# Shaping a nanobody against a Streptomyces ANTAR domain protein

The starting design is a 120-residue nanobody (VHH) modelled against an ANTAR domain-containing protein from Streptomyces. All structures and binding effects described here are computed predictions, not laboratory measurements.

Target sequence: MISRIVDTAHTLAVRHTEGDHPDLDAARRAALRGLEIDETAEVLYRDWMNIEWGAANTAGVRKAITRLHQIARTYDISLEPVTEQLIDLVLSDRPAPAHRGRN

Starting nanobody: QGQLVESGGGLVQPGGSLRLSCADAGDSFRYPVEAWYRQAPGKERELVARIHLGGATEYADFVKGRFTISRDNAKSTLYLQMNSLKPEDTAMYYCARLGPVYDDSPLDYWGQGTRVTVSA

Predicted structure:
């Protein structure tokens, strides 16, 4: 079942982020593989955003957000509130640059 | 989810050092970003340092060179080593975990804070 596949991909992605030695490449692969099966699975886009954010991969975060918005437009989907809040968080929680002052 | 508990704050003279710790005994999940923030009386909360799950670190301009953020993954404990403390470092210091790994977690959650006072 597609729902079971999405749940398994999410569980695997999360598991790769846990423990003493997170494997962010494996976590990314699990999330993206699930999105190959169900490209509308919002939970996997949240996983992908978090994985890229955890890797400090700004380009990857932007790519995940862009693809999610494209999918939402294509399928006429209203995003879940938690998804919108995460997008706001990752975009607004840019580090105060260590090399650039803010104020 | 558990509760973040900061410790290590206190009163210290200028030039002194403190090591702040932040732990959550009931939560083994990893967040994409963990951070220290501070808030002085009458001021807005501001970022001090952050560490990404993959190991990258970032510091506010005012603390570069004096503070070091680190994490012990085995103990799920976040640290802030604070050296060469100045009176302007006086604030409540908060740890935070940002971006949940799973759907039931808040997108951000914060400890209660630990007070750091730097004065002669």
């Amino acid at each position: 079942m597609i729902s079971r596949i999405v749940d398994t991909a999410h569980t695997l992605a999360v598991r790769h982020t846990e423990g003493d030695h997170p494997d962010l490449d494996a976590a990314r692969r699990a999330a993206l593989r699930g999105l190959e099966i169900d490209e509308t699975a919002e939970v996997l886009y949240r996983d992908w955003m978090n994985i890229e954010w955890g890797a400090a991969n700004t380009a990857g975060v932007r790519k995940a957000i862009t693809r999610l918005h494209q999918i939402a437009r294509t399928y006429d989907i209203s995003l879940e509130p938690v998804t919108e809040q995460l997008i706001d968080l990752v975009l607004s929680d840019r580090p105060a640059p260590a090399h650039r002052g803010r104020n | 989810q558990g509760q973040l508990v900061e410790s290590g704050g206190g009163l210290v003279q200028p030039g002194g050092s403190l090591r702040l710790s932040c732990a959550d005994a009931g939560d083994s999940f990893r967040y994409p970003v963990e951070a220290w923030y501070r808030q002085a009386p009458g001021k807005e909360r501001e970022l001090v340092a952050r560490i990404h799950l993959g190991g990258a670190t970032e510091y506010a301009d005012f603390v570069k060179g004096r503070f070091t953020i680190s994490r012990d993954n085995a103990k799920s404990t976040l640290y802030l080593q604070m050296n060469s403390l100045k009176p302007e470092d006086t604030a409540m210091y908060y740890c935070a975990r940002l971006g949940p790994v799973y759907d039931d977690s808040p997108l951000d959650y914060w400890g209660q804070g630990t007070r750091v006072t730097v004065s002669a």

Residues are numbered sequentially along each chain, without an antibody numbering scheme.

The nanobody surrounds the target's helical Trp53 with Pro32 and Val33 of CDR1 and Leu98 of CDR3. In CDR2, His52 lies by target Gly54 and Ala56, while Leu53 nestles among target Thr17, Pro22 and Leu24. The backbones of binder Leu53 and Gly54 both hydrogen-bond to the target's own Gly54.

Elsewhere, binder Arg30 rests against target Glu18, and binder Leu107 against target Gln85 and Leu86. Salt bridges join binder Arg50 to target Asp93 and binder Asp103 to target Arg46.

Each trial makes substitutions in the incumbent, the best design so far.

## 1. F29S and H52Y

Together, F29S and H52Y are expected to enhance affinity, and both are carried forward in the new incumbent.

In CDR2, His52 hydrogen-bonds to the backbone of target Trp53. Tyr52 gives up that bond and lies against Trp53 instead, keeping contact with target Gly54 and Ala56. In CDR1, Phe29 has no lasting partner, and Ser29 only grazes target Glu18, but neighbouring Arg30 gains hydrogen bonds to target Glu18 and Gly19. Better aromatic packing and a better seated CDR1 are both plausible reasons.

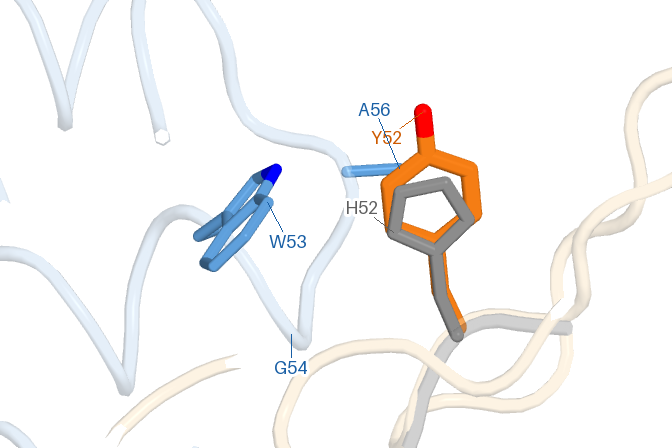
H52Y beside target Trp53, Gly54 and Ala56, with the old side chain in gray, the new one in orange and target residues in blue. These views use one predicted model apiece and draw its polar contacts as dashes; the text follows the consensus of the predictions, so the two can differ.

## 2. S29F and G54Y

Combining S29F with G54Y is expected to reduce affinity sharply, so the incumbent stays.

Restoring Phe29 removes the faint contact with target Glu18, and binder Arg30 loses its hold on that residue too. Tyr54 keeps glycine's backbone hydrogen bond and reaches target Leu24, but the nanobody moves and its Tyr52 leaves target Gly54. The added ring may crowd CDR2, although the reversal in CDR1 could contribute as well.

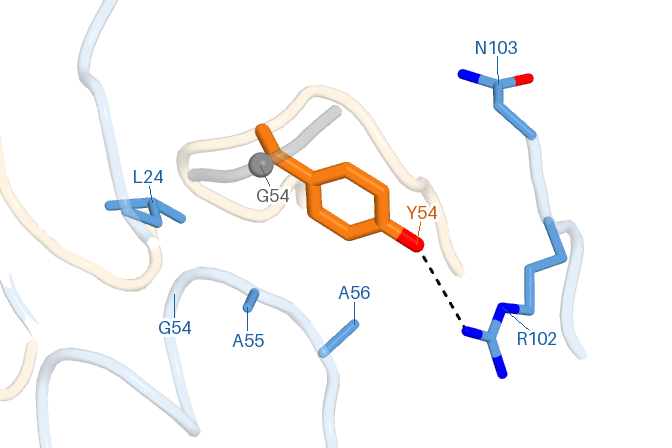
G54Y with nearby target residues, including Leu24, Gly54, Ala55 and Ala56.

## 3. P100R and D108I

The CDR3 substitutions P100R and D108I are expected to enhance affinity, and they join F29S and H52Y in the incumbent.

Pro100 rests on target Asn50, whereas Arg100 forms a salt bridge with target Glu18. Asp108 merely brushes target Ala96, whereas Ile108 meets target Leu89. As the nanobody resettles, its Leu98 also reaches Leu89 and its Val101 gains target Arg46 and Val82, though binder Asp103 loses its salt bridge. Each new side chain suits its partner, positive beside negative and nonpolar beside nonpolar, so either or both may help.

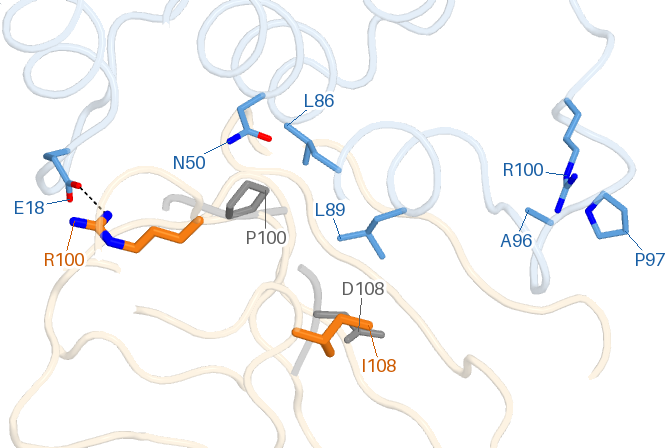
P100R and D108I among target residues including Glu18, Asn50, Leu86 and Leu89.

## 4. E58R and Y102L

With E58R and Y102L, predicted affinity is essentially unchanged, and neither is kept.

In CDR2, the unengaged Glu58 becomes an arginine that pairs with target Asp93, and binder Arg50 and Tyr52 also gain contacts there. In CDR3, Tyr102 lies against target His10 and Val14, while Leu102 finds no stable partner. A gain may cancel a loss, or both sites may matter little.

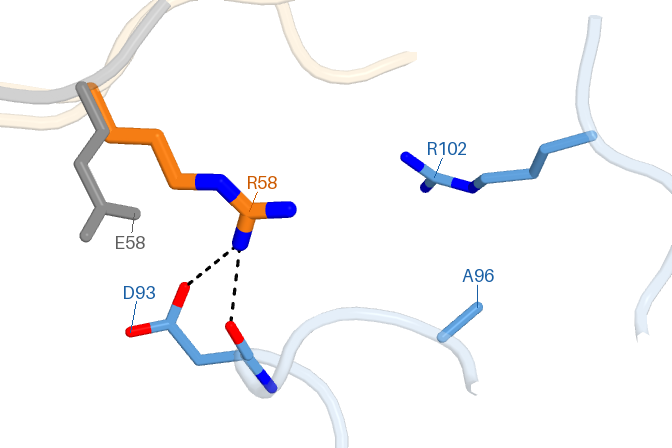
E58R near target Asp93, Ala96 and Arg102.

## 5. P32L and Y102F

A large reduction in affinity is expected from P32L with Y102F, and the incumbent stands.

Leu32 retains proline's contacts with target Asn50 and Trp53 and adds target Gly54. Phe102, lacking tyrosine's hydroxyl, keeps target Val14 but trades target His10 for Glu18. The binder repositions, separating its Arg30 from target Glu18 and its Leu53 from target Leu24. Proline restricts the backbone, so Pro32 may hold CDR1 in a useful shape, though its effect is not isolated here.

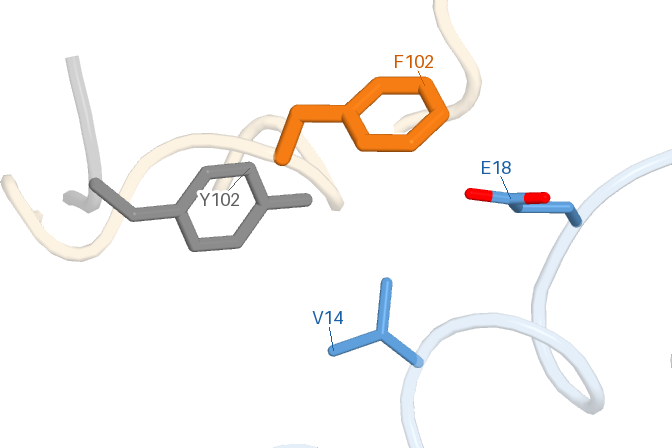
Y102F beside target Val14 and Glu18, with the old binder superimposed on the new pose.

## 6. Y102M and L107N

Y102M and L107N are expected to reduce affinity and are set aside.

Met102 keeps target Val14 but lets go of target His10. Leu107 spans Gln85, Leu86 and Leu89 on a target helix, while Asn107 only skims Leu89. The interface rearranges, and despite some new contacts, it loses the bond from binder Gly99 to target Asn50 and the salt bridge from binder Arg100. A polar amide is probably a poor match for this leucine-rich patch.

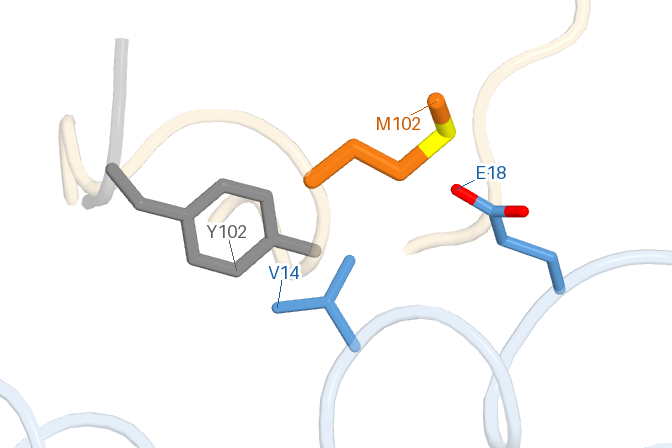
Y102M near target Val14 and Glu18, with the old binder overlaid on the new pose.

## 7. R100G and S105G

Introducing R100G and S105G lowers the expected affinity, leaving the incumbent in place.

Gly100 cannot replace arginine's salt bridge to target Glu18, and position 105 has no persistent target contact before or after. The nanobody moves, its Arg30 losing a hydrogen bond to Glu18 and its Val101 leaving target Val82. The missing charge pair is a likely cost, and the glycines may also make CDR3 too flexible.

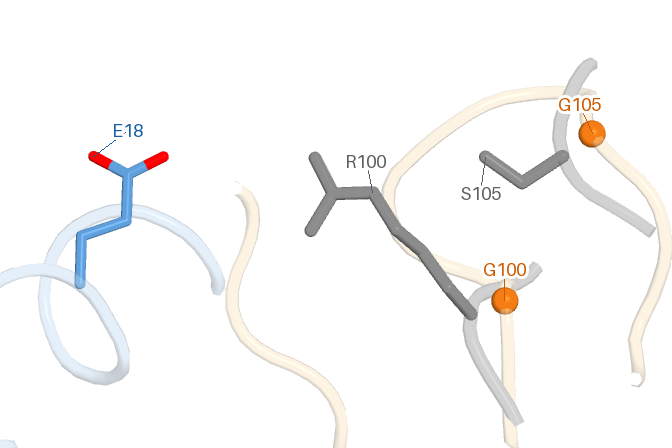
R100G and S105G shown with target Glu18.

## 8. G54F and Y102S

The pair G54F and Y102S is expected to reduce affinity, so it is not adopted.

Phe54 preserves the backbone hydrogen bond and spreads across a target patch that includes Pro22, Leu24 and Ile51. In the altered arrangement, however, binder Leu53 loses Pro22 and Leu24, which suggests that the ring competes with its neighbour. Ser102 also gives up tyrosine's contacts with target His10 and Val14. More contact at one position need not improve the whole interface.

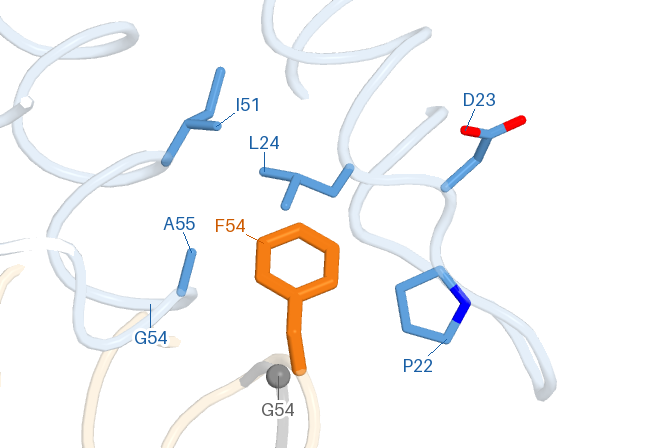
G54F amid target Pro22, Asp23, Leu24, Ile51, Gly54 and Ala55.

## 9. Y52S and G99Y

Affinity is expected to fall steeply with Y52S and G99Y, and the incumbent is retained.

The variant cannot be placed reliably on the target, so only the old contacts offer clues. Serine is probably too small to cover target Trp53, Gly54 and Ala56 as Tyr52 does. Binder Gly99 brings its backbone close enough to bond with target Asn50, where a tyrosine may have no room.

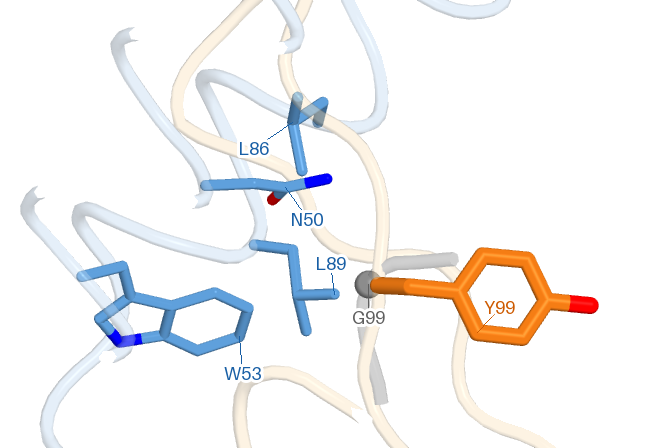
G99Y with target Asn50, Trp53, Leu86 and Leu89, the variant being superimposed on the earlier design's pose.

## 10. P32L and I108D

P32L together with I108D is expected to reduce affinity greatly, and both are discarded.

Leu32 again adds target Gly54 to proline's contacts. Asp108 abandons target Leu89 for glancing contacts with the target's tail. The binder settles differently, breaking the contacts of its Leu98, Gly99 and Leu107 with target Leu89, Asn50 and Leu86, respectively. Both Leu32 variants fare badly, which casts suspicion on that substitution, but a charge beside the hydrophobic helix face may hurt too.

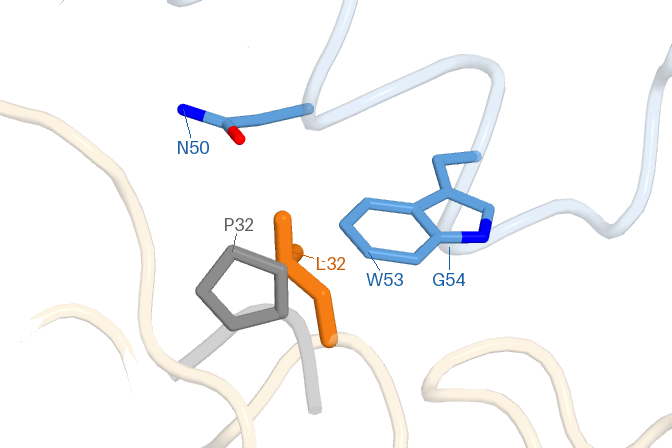
P32L next to target Asn50, Trp53 and Gly54.

## 11. G54N and Y102R

G54N and Y102R leave the expected affinity about level, so the incumbent carries on.

Asn54 keeps the backbone bond to target Gly54 and adds packing and a hydrogen bond with target Ala55, while binder Tyr52 loses its contact with target Gly54. Asparagine adopts glycine-like backbone angles more readily than most residues, which may explain the tolerance. Arg102 drops the contacts with target His10 and Val14, again suggesting that Tyr102 is dispensable.

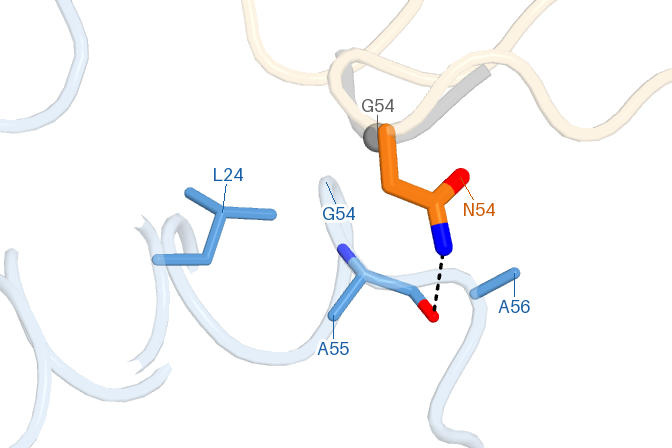
G54N alongside target Leu24, Gly54, Ala55 and Ala56.

## 12. Y52L and L53S

The adjacent substitutions Y52L and L53S are expected to reduce affinity severely and are not kept.

Leu52 still meets target Gly54 and Ala56 but no longer reaches target Trp53. Ser53 retains only traces of leucine's contacts with target Pro22 and Leu24, and loses both target Thr17 and the backbone bond to target Gly54. CDR2 thus seems to give up an aromatic contact and a hydrophobic anchor at once.

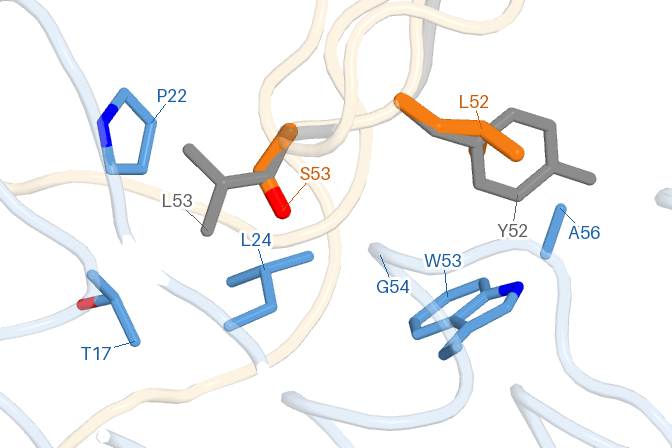
Y52L and L53S with target Thr17, Pro22, Leu24, Trp53, Gly54 and Ala56.

## 13. L98I and G99Q

For L98I with G99Q, the prediction is much lower affinity, and the incumbent remains.

Ile98 touches the same target residues as leucine, Trp53 and Leu89. Gln99 loses glycine's backbone bond to target Asn50 and finds no replacement. The binder shifts, gaining hydrogen bonds elsewhere in CDR3 but drawing its Leu107 off target Leu86. As in trial 9, a side chain at position 99 may distort the loop, although isoleucine's different branching could also matter.

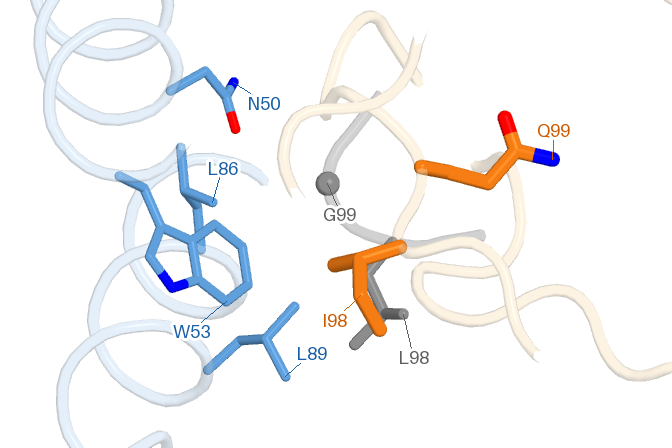
L98I and G99Q near target Asn50, Trp53, Leu86 and Leu89.

## 14. R30D and L107S

R30D and L107S are expected to reduce affinity by a wide margin, so neither goes forward.

Arg30 lies along target Thr17 and Glu18 and hydrogen-bonds to target Glu18 and Gly19. Asp30 scarcely reaches them, and its negative charge is probably unwelcome near target Glu18 and Asp20. Ser107 keeps target Leu89 but loses target Gln85 and Leu86. With the binder displaced, its Arg100 salt bridge and Tyr102 contacts disappear too.

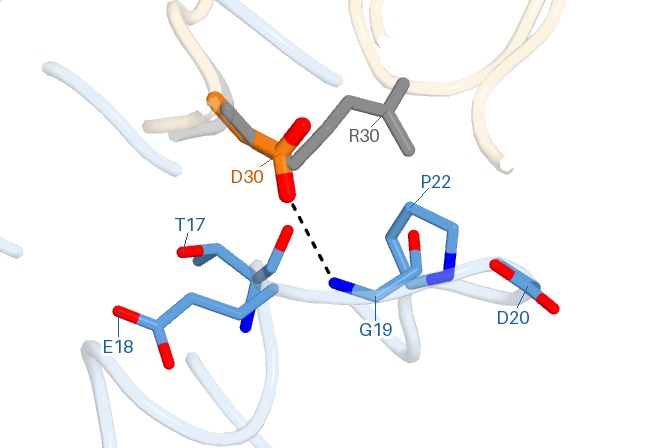
R30D beside target Thr17, Glu18, Gly19, Asp20 and Pro22.

## 15. Y52M and Y102P

Reduced affinity is expected from Y52M and Y102P, and the incumbent is unchanged.

Met52 contacts only target Gly54, giving up target Trp53 and Ala56. Pro102 loses target His10 and Val14, and binder Val101 parts from target Arg46 as the nanobody moves. Since other variants tolerate losing the Tyr102 contacts, the likelier causes are the missing ring at position 52 or proline's constraint on CDR3.

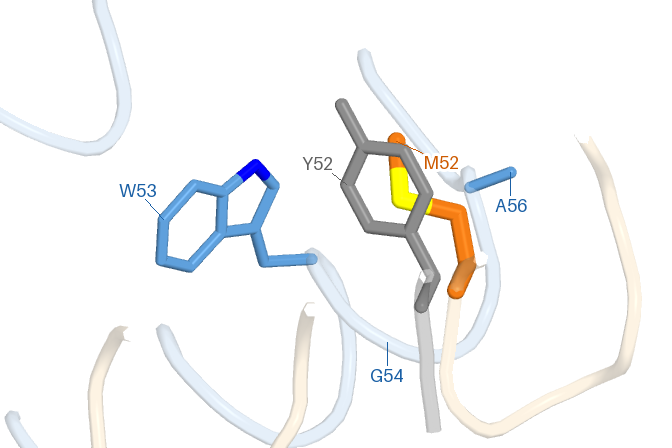
Y52M with target Trp53, Gly54 and Ala56.

## 16. L53G and Y102F

Pairing L53G with Y102F is expected to reduce affinity drastically, and the variant is dropped.

Gly53 has no side chain to fill the space among target Thr17, Pro22 and Leu24, and its backbone bond to target Gly54 is gone. Phe102 holds target His10 but not Val14, and the binder changes position. The result resembles trial 12 and supports an anchoring role for Leu53, though a cost from Phe102 cannot be excluded.

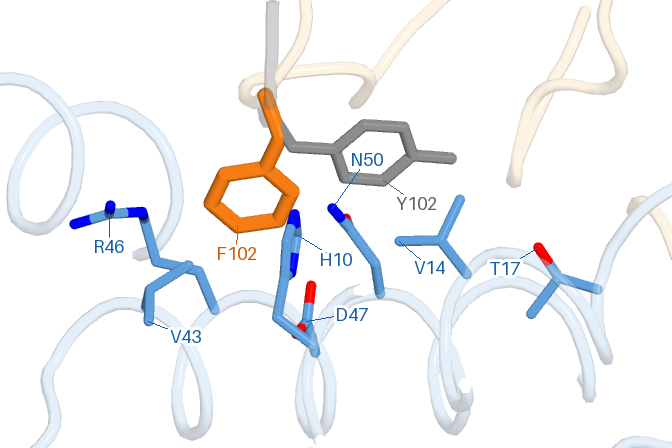
Y102F among target residues including His10, Val14, Thr17 and Arg46.

## 17. G54A and L98I

G54A and L98I are expected to reduce affinity, so the incumbent holds.

Ala54 keeps glycine's backbone bond and adds contact with target Ala55, while Ile98 still meets target Trp53 and Leu89. Binder Tyr52 loses target Gly54, but that also happens without a net penalty in trial 11. The contacts do not explain this result.

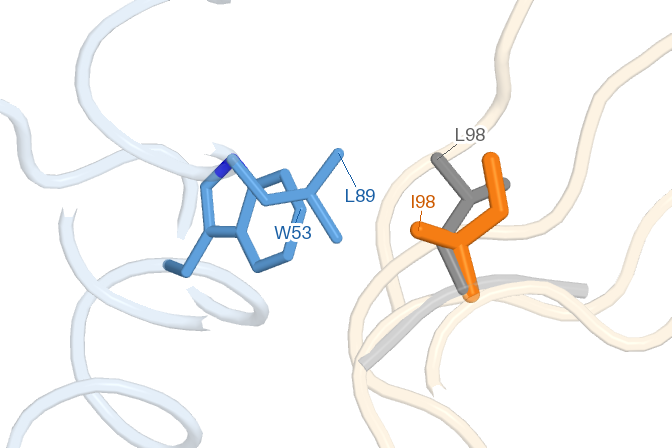
L98I next to target Trp53 and Leu89.

## The resulting design

The best design is the incumbent from trial 3, carrying F29S, H52Y, P100R and D108I. It is expected to have much higher affinity than the starting nanobody, and its interface is modelled with confidence.

Final nanobody: QGQLVESGGGLVQPGGSLRLSCADAGDSSRYPVEAWYRQAPGKERELVARIYLGGATEYADFVKGRFTISRDNAKSTLYLQMNSLKPEDTAMYYCARLGRVYDDSPLIYWGQGTRVTVSA

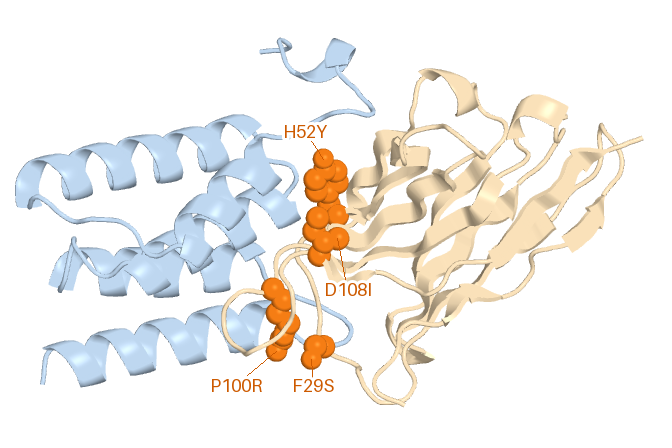
The whole final complex, with the target in pale blue, the binder in pale orange and side chains that differ from the start as orange spheres.

## What this target wants from a binder

Because the substitutions come in pairs, preferences at single positions are inferences.

Around target Trp53, the predictions favor an aromatic Tyr52 on the binder, supported by Pro32, Val33 and Leu98. They favor a hydrophobic Leu53 in CDR2, filling the space by target Thr17, Pro22 and Leu24 while its backbone bonds to target Gly54. The target helix bearing Leu86 and Leu89 is best matched by the binder's nonpolar Leu107 and Ile108, and the acidic loop around target Glu18 by its Arg30 and Arg100.

Where the binder's backbone makes the contact, the predictions favor glycine at position 99 and glycine, or possibly asparagine, at 54. Binder position 102 appears more permissive, with leucine and arginine each tolerated in the pairs tried.

The predictions argue against shrinking binder residues 52 and 53, replacing Pro32 with leucine, putting a ring at 54 or a sizeable side chain at 99, making 107 or 108 polar, or placing an acid at 30. A new contact seems most useful when it leaves these anchors in place.